Researcher: The target is a universal stress protein from Halegenticoccus.

Target sequence: MDRLLVVVDESDASVRLLREAGEIAGGLGVGVVVFALLDDDAAREELDGLWNHAGTNDSRRPETAEELVQAVAERLGDQVLGSRGVEYLARGEIVGATSPSDRIIEVVESNGCDHVFVPGARRSPTGKALFGDTAQSVLLNFDGYVTVAVDDEA

Starting minibinder: MKLYKNSLFSEEQAREFLRRLNVFLPVLEKRKEKFILHFGINPKSGKVLPVAKFEGGTIIVYSFTLKKKKKN

Computed backbone of the complex, before any changes:
Amino acid sequence: MDRLLVVVDESDASVRLLREAGEIAGGLGVGVVVFALLDDDAAREELDGLWNHAGTNDSRRPETAEELVQAVAERLGDQVLGSRGVEYLARGEIVGATSPSDRIIEVVESNGCDHVFVPGARRSPTGKALFGDTAQSVLLNFDGYVTVAVDDEA
Amino acid sequence: MKLYKNSLFSEEQAREFLRRLNVFLPVLEKRKEKFILHFGINPKSGKVLPVAKFEGGTIIVYSFTLKKKKKN
């Protein structure tokens, strides 16, 4: 397998994961897939908020939730990996009926990656999952290497 | 907890894995320093090799092996 896959959102954990993946990819001479994934409801609310608060009439602003998540992947990839000269592919998706962890594993496997980087929290708000539900499910169900950035708050 | 039918873990192994993580994560967190946790899992042996890399450069390695499935 020649590429690493990094799941991103706009959290500090995602930036830390991209930096770590960039170091590994640069050392190995491989590329990175930057995968931004949001559920449909959260993306729509976020997009509405961004349009209202950004106040920009720039023709490059995202007009759909899909464009927003793609732009997030591209921006983070440029900021963290592009500056290091690491090749990357940016991919943004909205998750509908499939759980985020199921989709992450599908994408990792379809791209032939055997190493996935997932942002996590120490706990869910209810305290039932060690890293949040998505990261925990990837850790239990992906046959490969898994890296988790752990938030310093519980 | 959801496990795929083709998961490397039995349900019992998954519970043991999470229990062991819950024991050592607080030890790592006592350092009050952000860290990234790499997992290598050997599906044949059941060996799990967590490697914590802290922002200050410290690396801490834990290793454990999950019990094999029940013999019935």

Modeller: Every structure and binding outcome here is computed, not measured.

Researcher: Imagine changing only the binder's leucine 3 to tyrosine, in the opening loop. How would affinity compare?

Modeller: Predicted affinity is lower. Leu3 only grazes the target, whereas tyrosine hydrogen-bonds through the backbone to target Ser137 and Asn141. However, binder Met1, Lys2 and Tyr4 lose contacts, which may offset that gain. The starting sequence remains the working design.

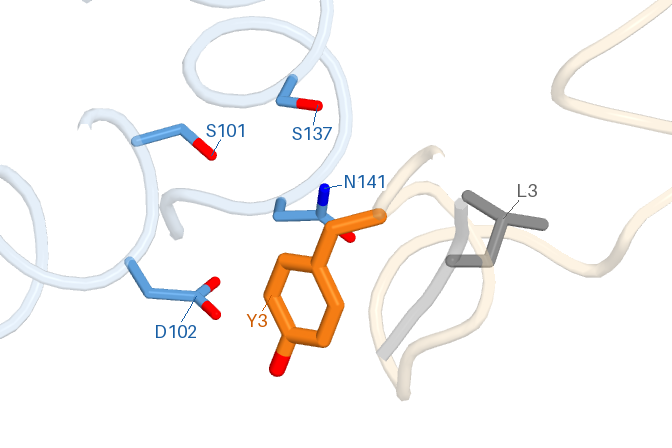
Leucine 3 to tyrosine near target Ser137 and Asn141, with the old side chain gray, the new orange and target residues blue. The close-ups each come from a single predicted structure, whose polar contacts are dashed; the discussion ignores those that don't recur across predictions.

Researcher: Characterise leucine 8 to proline, phenylalanine 17 to leucine and lysine 34 to proline.

Modeller: Predicted binding improves, and all three enter the working design. In the loops, Pro8 extends its packing from target Asp143 to Asn141 and Phe142, while Pro34 removes a positive charge beside target Arg16. Helical Leu17 keeps target Leu139 but loses Leu140. Either proline could help, though neither is isolated.

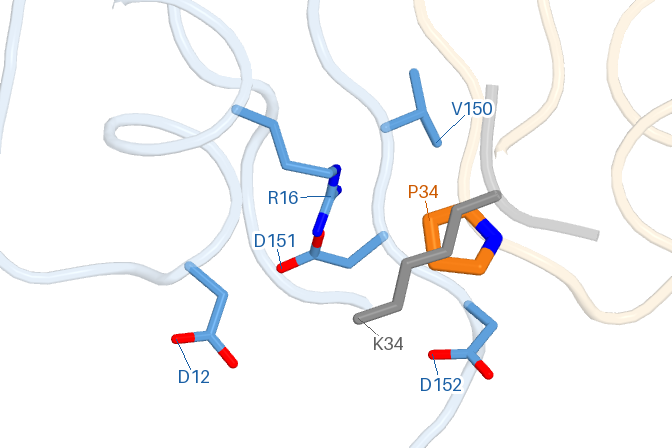
Lysine 34 to proline near target Arg16 and Asp152.

Researcher: Are methionine 1 to arginine, leucine 3 to phenylalanine and asparagine 22 to isoleucine an upgrade?

Modeller: No, a predicted downgrade, so they are dropped. Arg1 gives up methionine's packing on target Leu140, Phe3 makes little contact, and helical Ile22 still meets target Leu130. Binder Lys2 also loses its salt bridge to target Asp102, suggesting a looser opening loop.

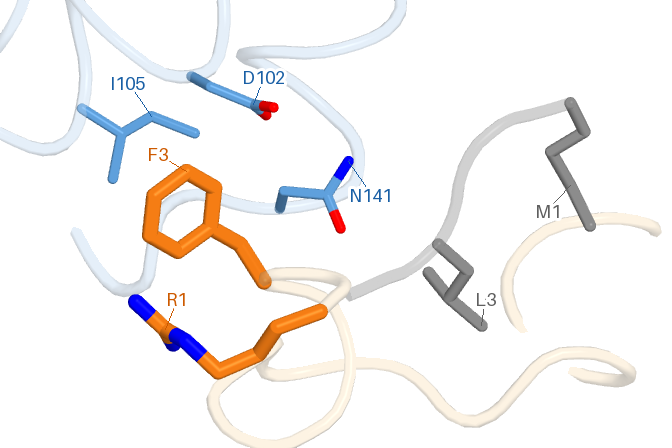
Leucine 3 to phenylalanine and methionine 1 to arginine near target Asp102 and Ile105.

Researcher: Are methionine 1 to alanine, phenylalanine 35 to leucine and lysine 53 to arginine tolerated?

Modeller: No, predicted affinity falls sharply, and they are discarded. Met1 ordinarily touches target Leu140, first-strand Phe35 pairs with target Val150, and second-strand Lys53 forms a salt bridge with target Glu20. The variant has no reliable placement, leaving the cause unclear.

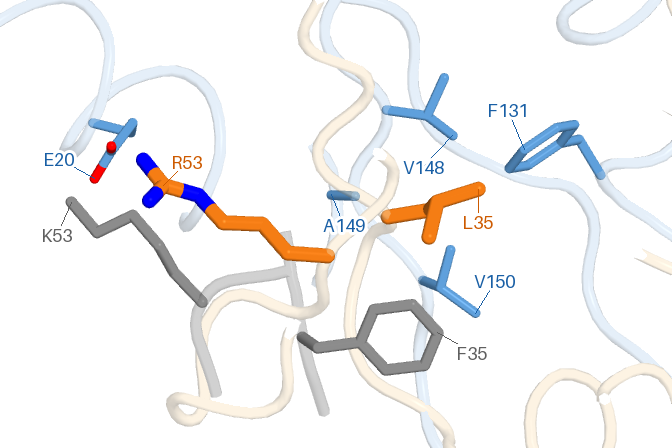
Phenylalanine 35 to leucine and lysine 53 to arginine, overlaid near target Val150 and Glu20.

Researcher: Proline 8 to leucine, proline 34 to lysine and phenylalanine 35 to proline: good idea or bad?

Modeller: Bad in the prediction: binding drops steeply, with no dependable pose, so none stays. Two changes reverse earlier ones, and Pro35 lacks the backbone amide hydrogen used in strand pairing, plausibly disrupting the link to target Val150.

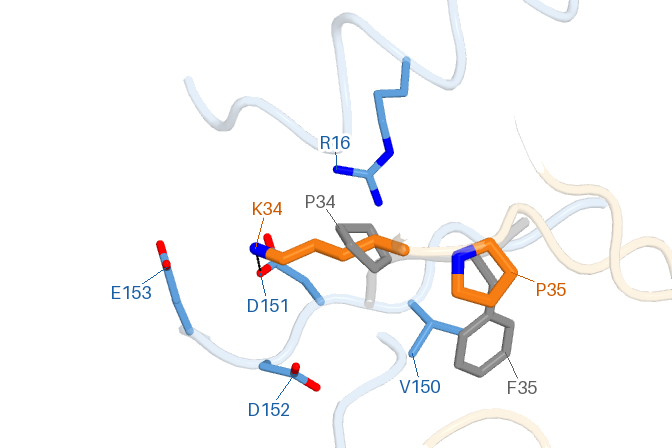
Proline 34 to lysine and phenylalanine 35 to proline near target Arg16 and Val150.

Researcher: Do tyrosine 4 to leucine, leucine 21 to phenylalanine and phenylalanine 35 to proline hurt binding?

Modeller: Yes, predicted binding suffers badly, and they are dropped. Loop residue Tyr4 hydrogen-bonds to target Ser101 and Asp102, while helical Leu21 only brushes the target. The new pose is uncertain; Pro35 is again a suspect.

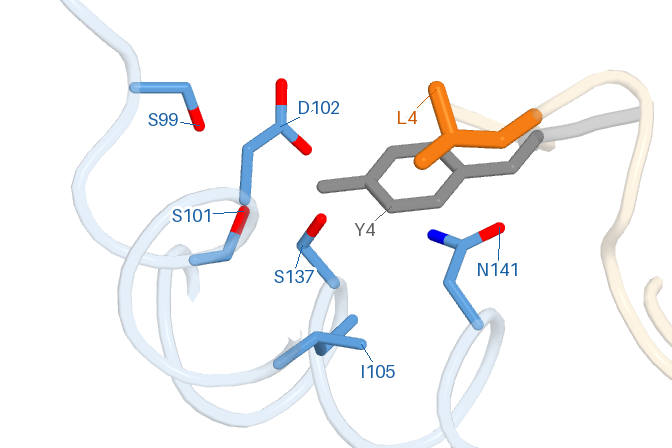
Tyrosine 4 to leucine near target Ser101, Asp102 and Asn141.

Researcher: Imagine isoleucine 36 to arginine, histidine 38 to glutamine and phenylalanine 39 to isoleucine. How does affinity compare?

Modeller: Predicted affinity is far lower, with no trustworthy pose, so the originals stay. Along this strand, Ile36 packs against target Arg16, Glu20 and Ala149, His38 hydrogen-bonds to target Glu20 and Thr147, and Phe39 covers target Phe131 and Leu139. Charge repulsion near Arg16 or lost packing could contribute.

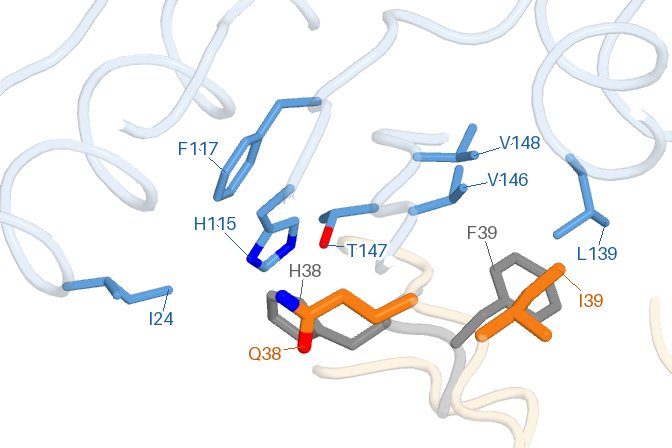
Histidine 38 to glutamine and phenylalanine 39 to isoleucine, overlaid near target Thr147 and Leu139.

Researcher: Characterise lysine 2 to asparagine, leucine 3 to tyrosine and proline 50 to isoleucine.

Modeller: Modelled binding improves, and all three join the working design. Asn2 surrenders the salt bridge to target Asp102, but Tyr3 packs on target Leu140 and makes a backbone hydrogen bond to Asn141. Second-strand position 50 has no steady target contact either way. Tyr3 alone fared worse earlier, so context seems to matter.

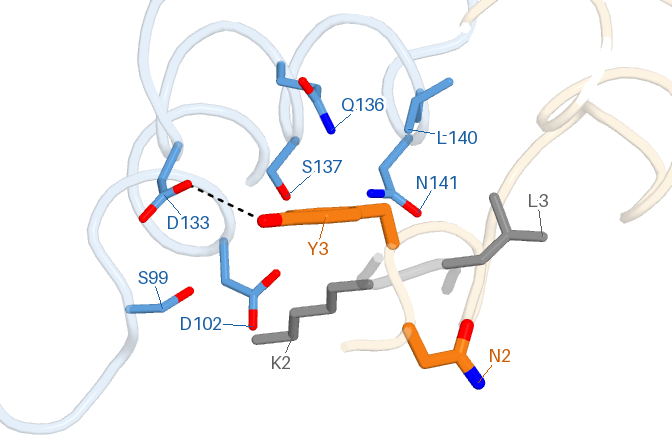
Leucine 3 to tyrosine and lysine 2 to asparagine near target Asp102, Leu140 and Asn141.

Researcher: Are leucine 18 to phenylalanine, proline 26 to phenylalanine and isoleucine 36 to valine an upgrade?

Modeller: No, a computed downgrade, and they are set aside. In the helix, Phe18 adds target Leu130 and Phe26 makes no lasting contact. Shorter Val36 trades target Arg16 for Thr147. Both binder Pro8 and Pro34 lose some packing, perhaps outweighing the gains.

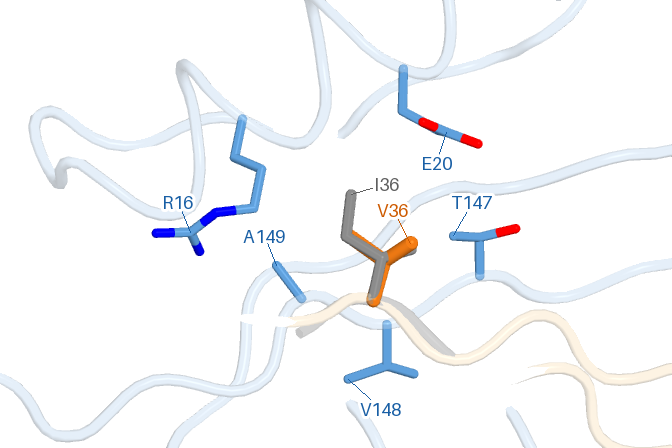
Isoleucine 36 to valine near target Arg16, Thr147 and Ala149.

Researcher: Are proline 34 to aspartate, isoleucine 36 to glutamine and lysine 53 to arginine tolerated?

Modeller: No, much of the predicted affinity goes, along with any clear pose, so none is kept. Aspartate could repel target Asp152, which Pro34 touches, and polar glutamine may replace Ile36's packing poorly. Arg53 keeps the charge that suits target Glu20, but cannot be cleared of blame.

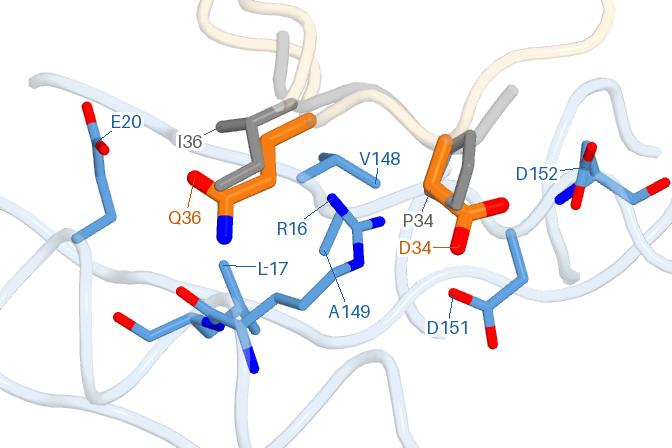
Isoleucine 36 to glutamine and proline 34 to aspartate, overlaid near target Arg16, Ala149 and Asp152.

Researcher: Asparagine 22 to arginine, in the helix: good idea or bad?

Modeller: Neither; predicted binding holds steady, and Asn22 stays. Arginine loses the hydrogen bond to target Arg123 but still packs on target Leu130, suggesting that bond matters little.

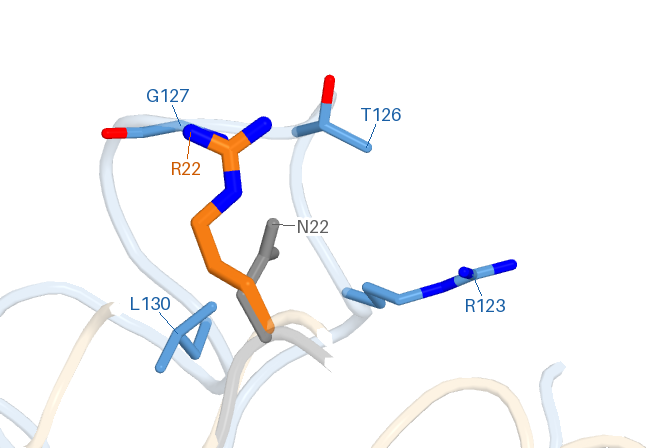
Asparagine 22 to arginine near target Arg123 and Leu130.

Researcher: Does leucine 37 to glycine, in the first strand, hurt binding?

Modeller: Yes, it is predicted to, so Leu37 remains. Backbone pairing with target Val148 survives, but the packing on target Phe131 disappears. Glycine probably leaves a hydrophobic gap and makes the strand more flexible.

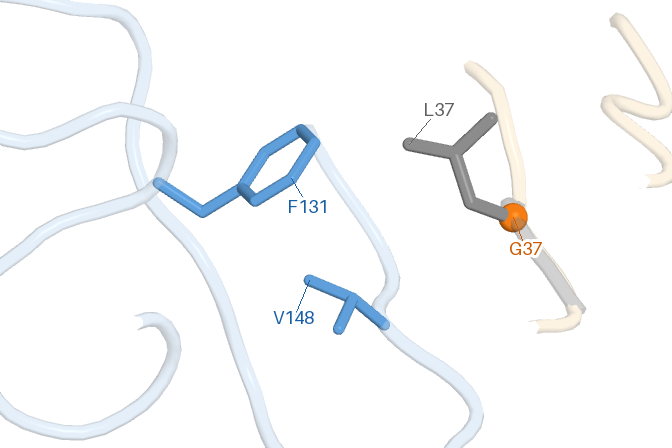
Leucine 37 to glycine near target Phe131 and Val148.

Researcher: Imagine leucine 17 to lysine, leucine 25 to glutamine and lysine 32 to arginine. How does affinity compare?

Modeller: Expected affinity is much lower, with no credible pose, and they are dropped. The helical leucines cover target Leu139, Leu130 and Phe131, a greasy surface that probably suits polar replacements poorly. Loop residue Lys32 only skims target Asp152.

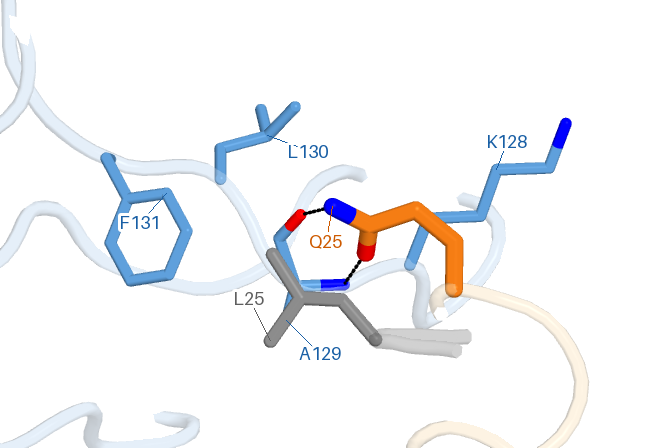
Leucine 25 to glutamine near target Leu130 and Phe131.

Researcher: Characterise asparagine 6 to glutamine, proline 34 to alanine and phenylalanine 35 to histidine.

Modeller: Predicted binding is severely impaired, so none carries forward. Loop residue Asn6 hardly meets the target, whereas Pro34 and Phe35 sit against target Arg16, Asp152 and Val150. The strand's entrance may be disturbed, but without a reliable pose that is conjecture.

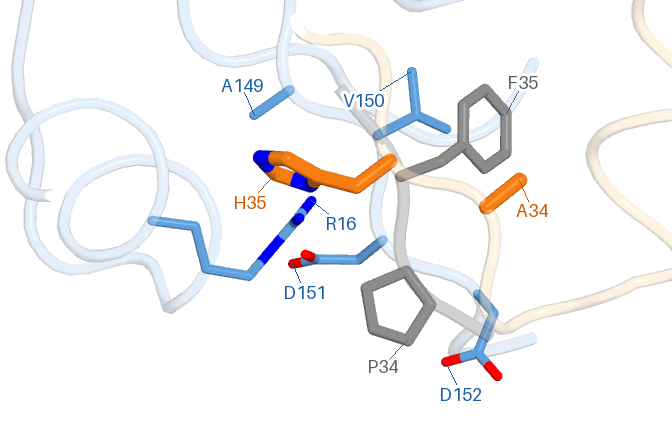
Phenylalanine 35 to histidine and proline 34 to alanine, overlaid near target Arg16, Val150 and Asp152.

Researcher: Is leucine 37 to arginine an upgrade?

Modeller: No, a large predicted downgrade, with no settled pose, so leucine stays. Burying a charge beside target Phe131 and Val148 probably costs more than the gap glycine leaves.

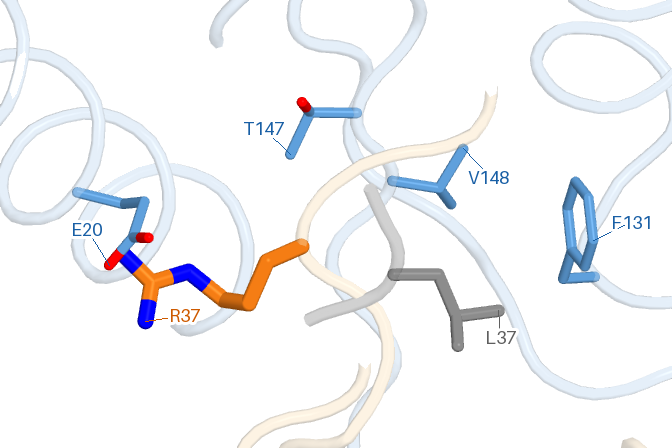
Leucine 37 to arginine, overlaid near target Phe131 and Val148.

Researcher: Is glycine 40 to phenylalanine, in the first strand, tolerated?

Modeller: Yes, predicted affinity even improves, and it enters the working design. Glycine scarcely reaches target Tyr145, whereas phenylalanine packs against it. The added aromatic contact likely helps, and phenylalanine also suits a strand better.

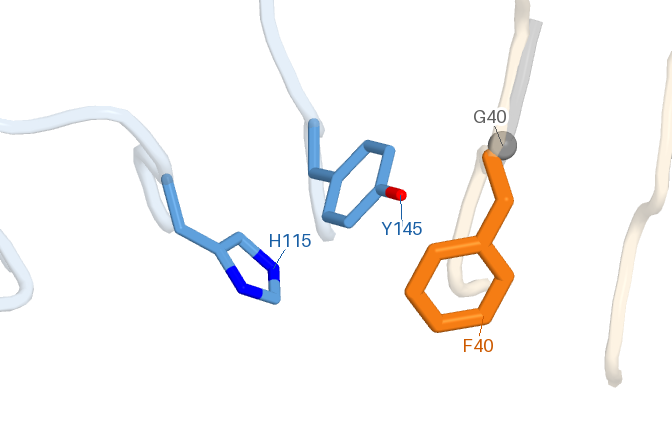
Glycine 40 to phenylalanine near target His115 and Tyr145.

Researcher: Tyrosine 4 to serine, phenylalanine 35 to tyrosine and phenylalanine 39 to tryptophan: good idea or bad?

Modeller: Bad as modelled: binding drops greatly, and they are discarded. Ser4 swaps packing on target Asn141 for a backbone hydrogen bond, Tyr35 keeps target Val150, and Trp39 loses target Val148. These modest shifts don't explain so large a fall.

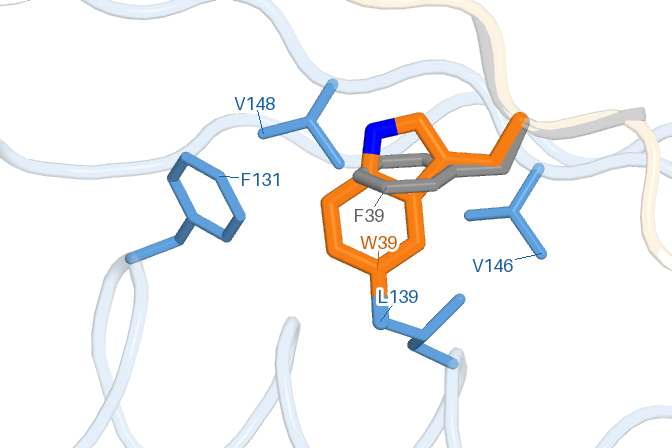
Phenylalanine 39 to tryptophan near target Phe131, Leu139, Val146 and Val148.

Researcher: Do glutamate 29 to phenylalanine, lysine 32 to glutamate and phenylalanine 35 to alanine hurt binding?

Modeller: No, predicted binding is essentially unchanged, and the working design stands. Ala35 keeps backbone pairing with target Val150 but loses packing, which helical Phe29 picks up, possibly compensating. Glu32 remains peripheral.

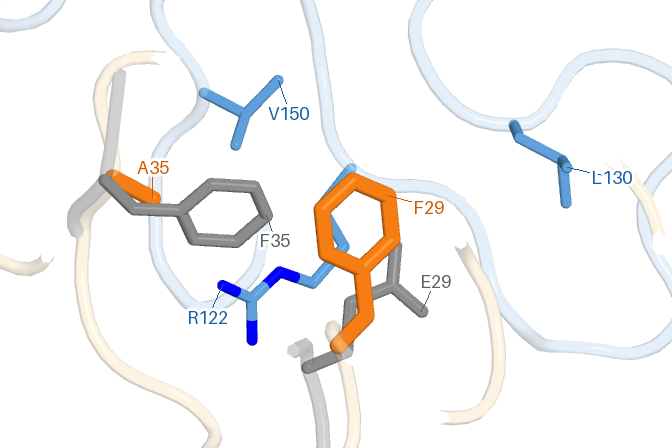
Phenylalanine 35 to alanine and glutamate 29 to phenylalanine near target Arg122 and Val150.

Researcher: Which design is best overall?

Modeller: The one combining rounds 2, 8 and 16, predicted to bind far better than the start: MNYYKNSPFSEEQARELLRRLNVFLPVLEKRKEPFILHFFINPKSGKVLIVAKFEGGTIIVYSFTLKKKKKN

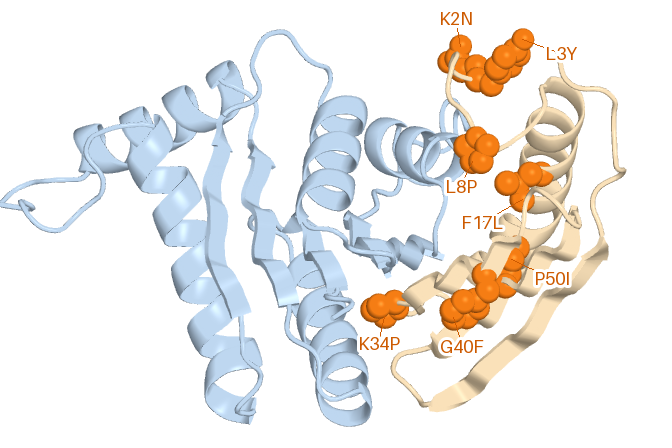
The final complex, with the target pale blue, the binder pale orange and changed side chains as orange spheres.

Researcher: What does this target want from a binder?

Modeller: The predictions favor a strand whose positions 35, 37 and 39 pair through the backbone with target Val150, Val148 and Val146. Binder Leu37 and Phe40 have the clearest individual support: a hydrophobic side chain at 37 and an aromatic one against target Tyr145. The best design also keeps Ile36 and Phe39 for packing, with His38 and Lys53 as polar partners for target Glu20.

Binder leucines 17, 18, 21 and 25 cover the hydrophobic patch of target Leu130, Phe131, Leu139 and Leu140, while Tyr4 and Pro8 rest against target Asn141.

The predictions argue against glycine or arginine at binder position 37 and, less certainly because those changes come in groups, against proline at 35, positive charge near target Arg16 and polar residues over the hydrophobic patch.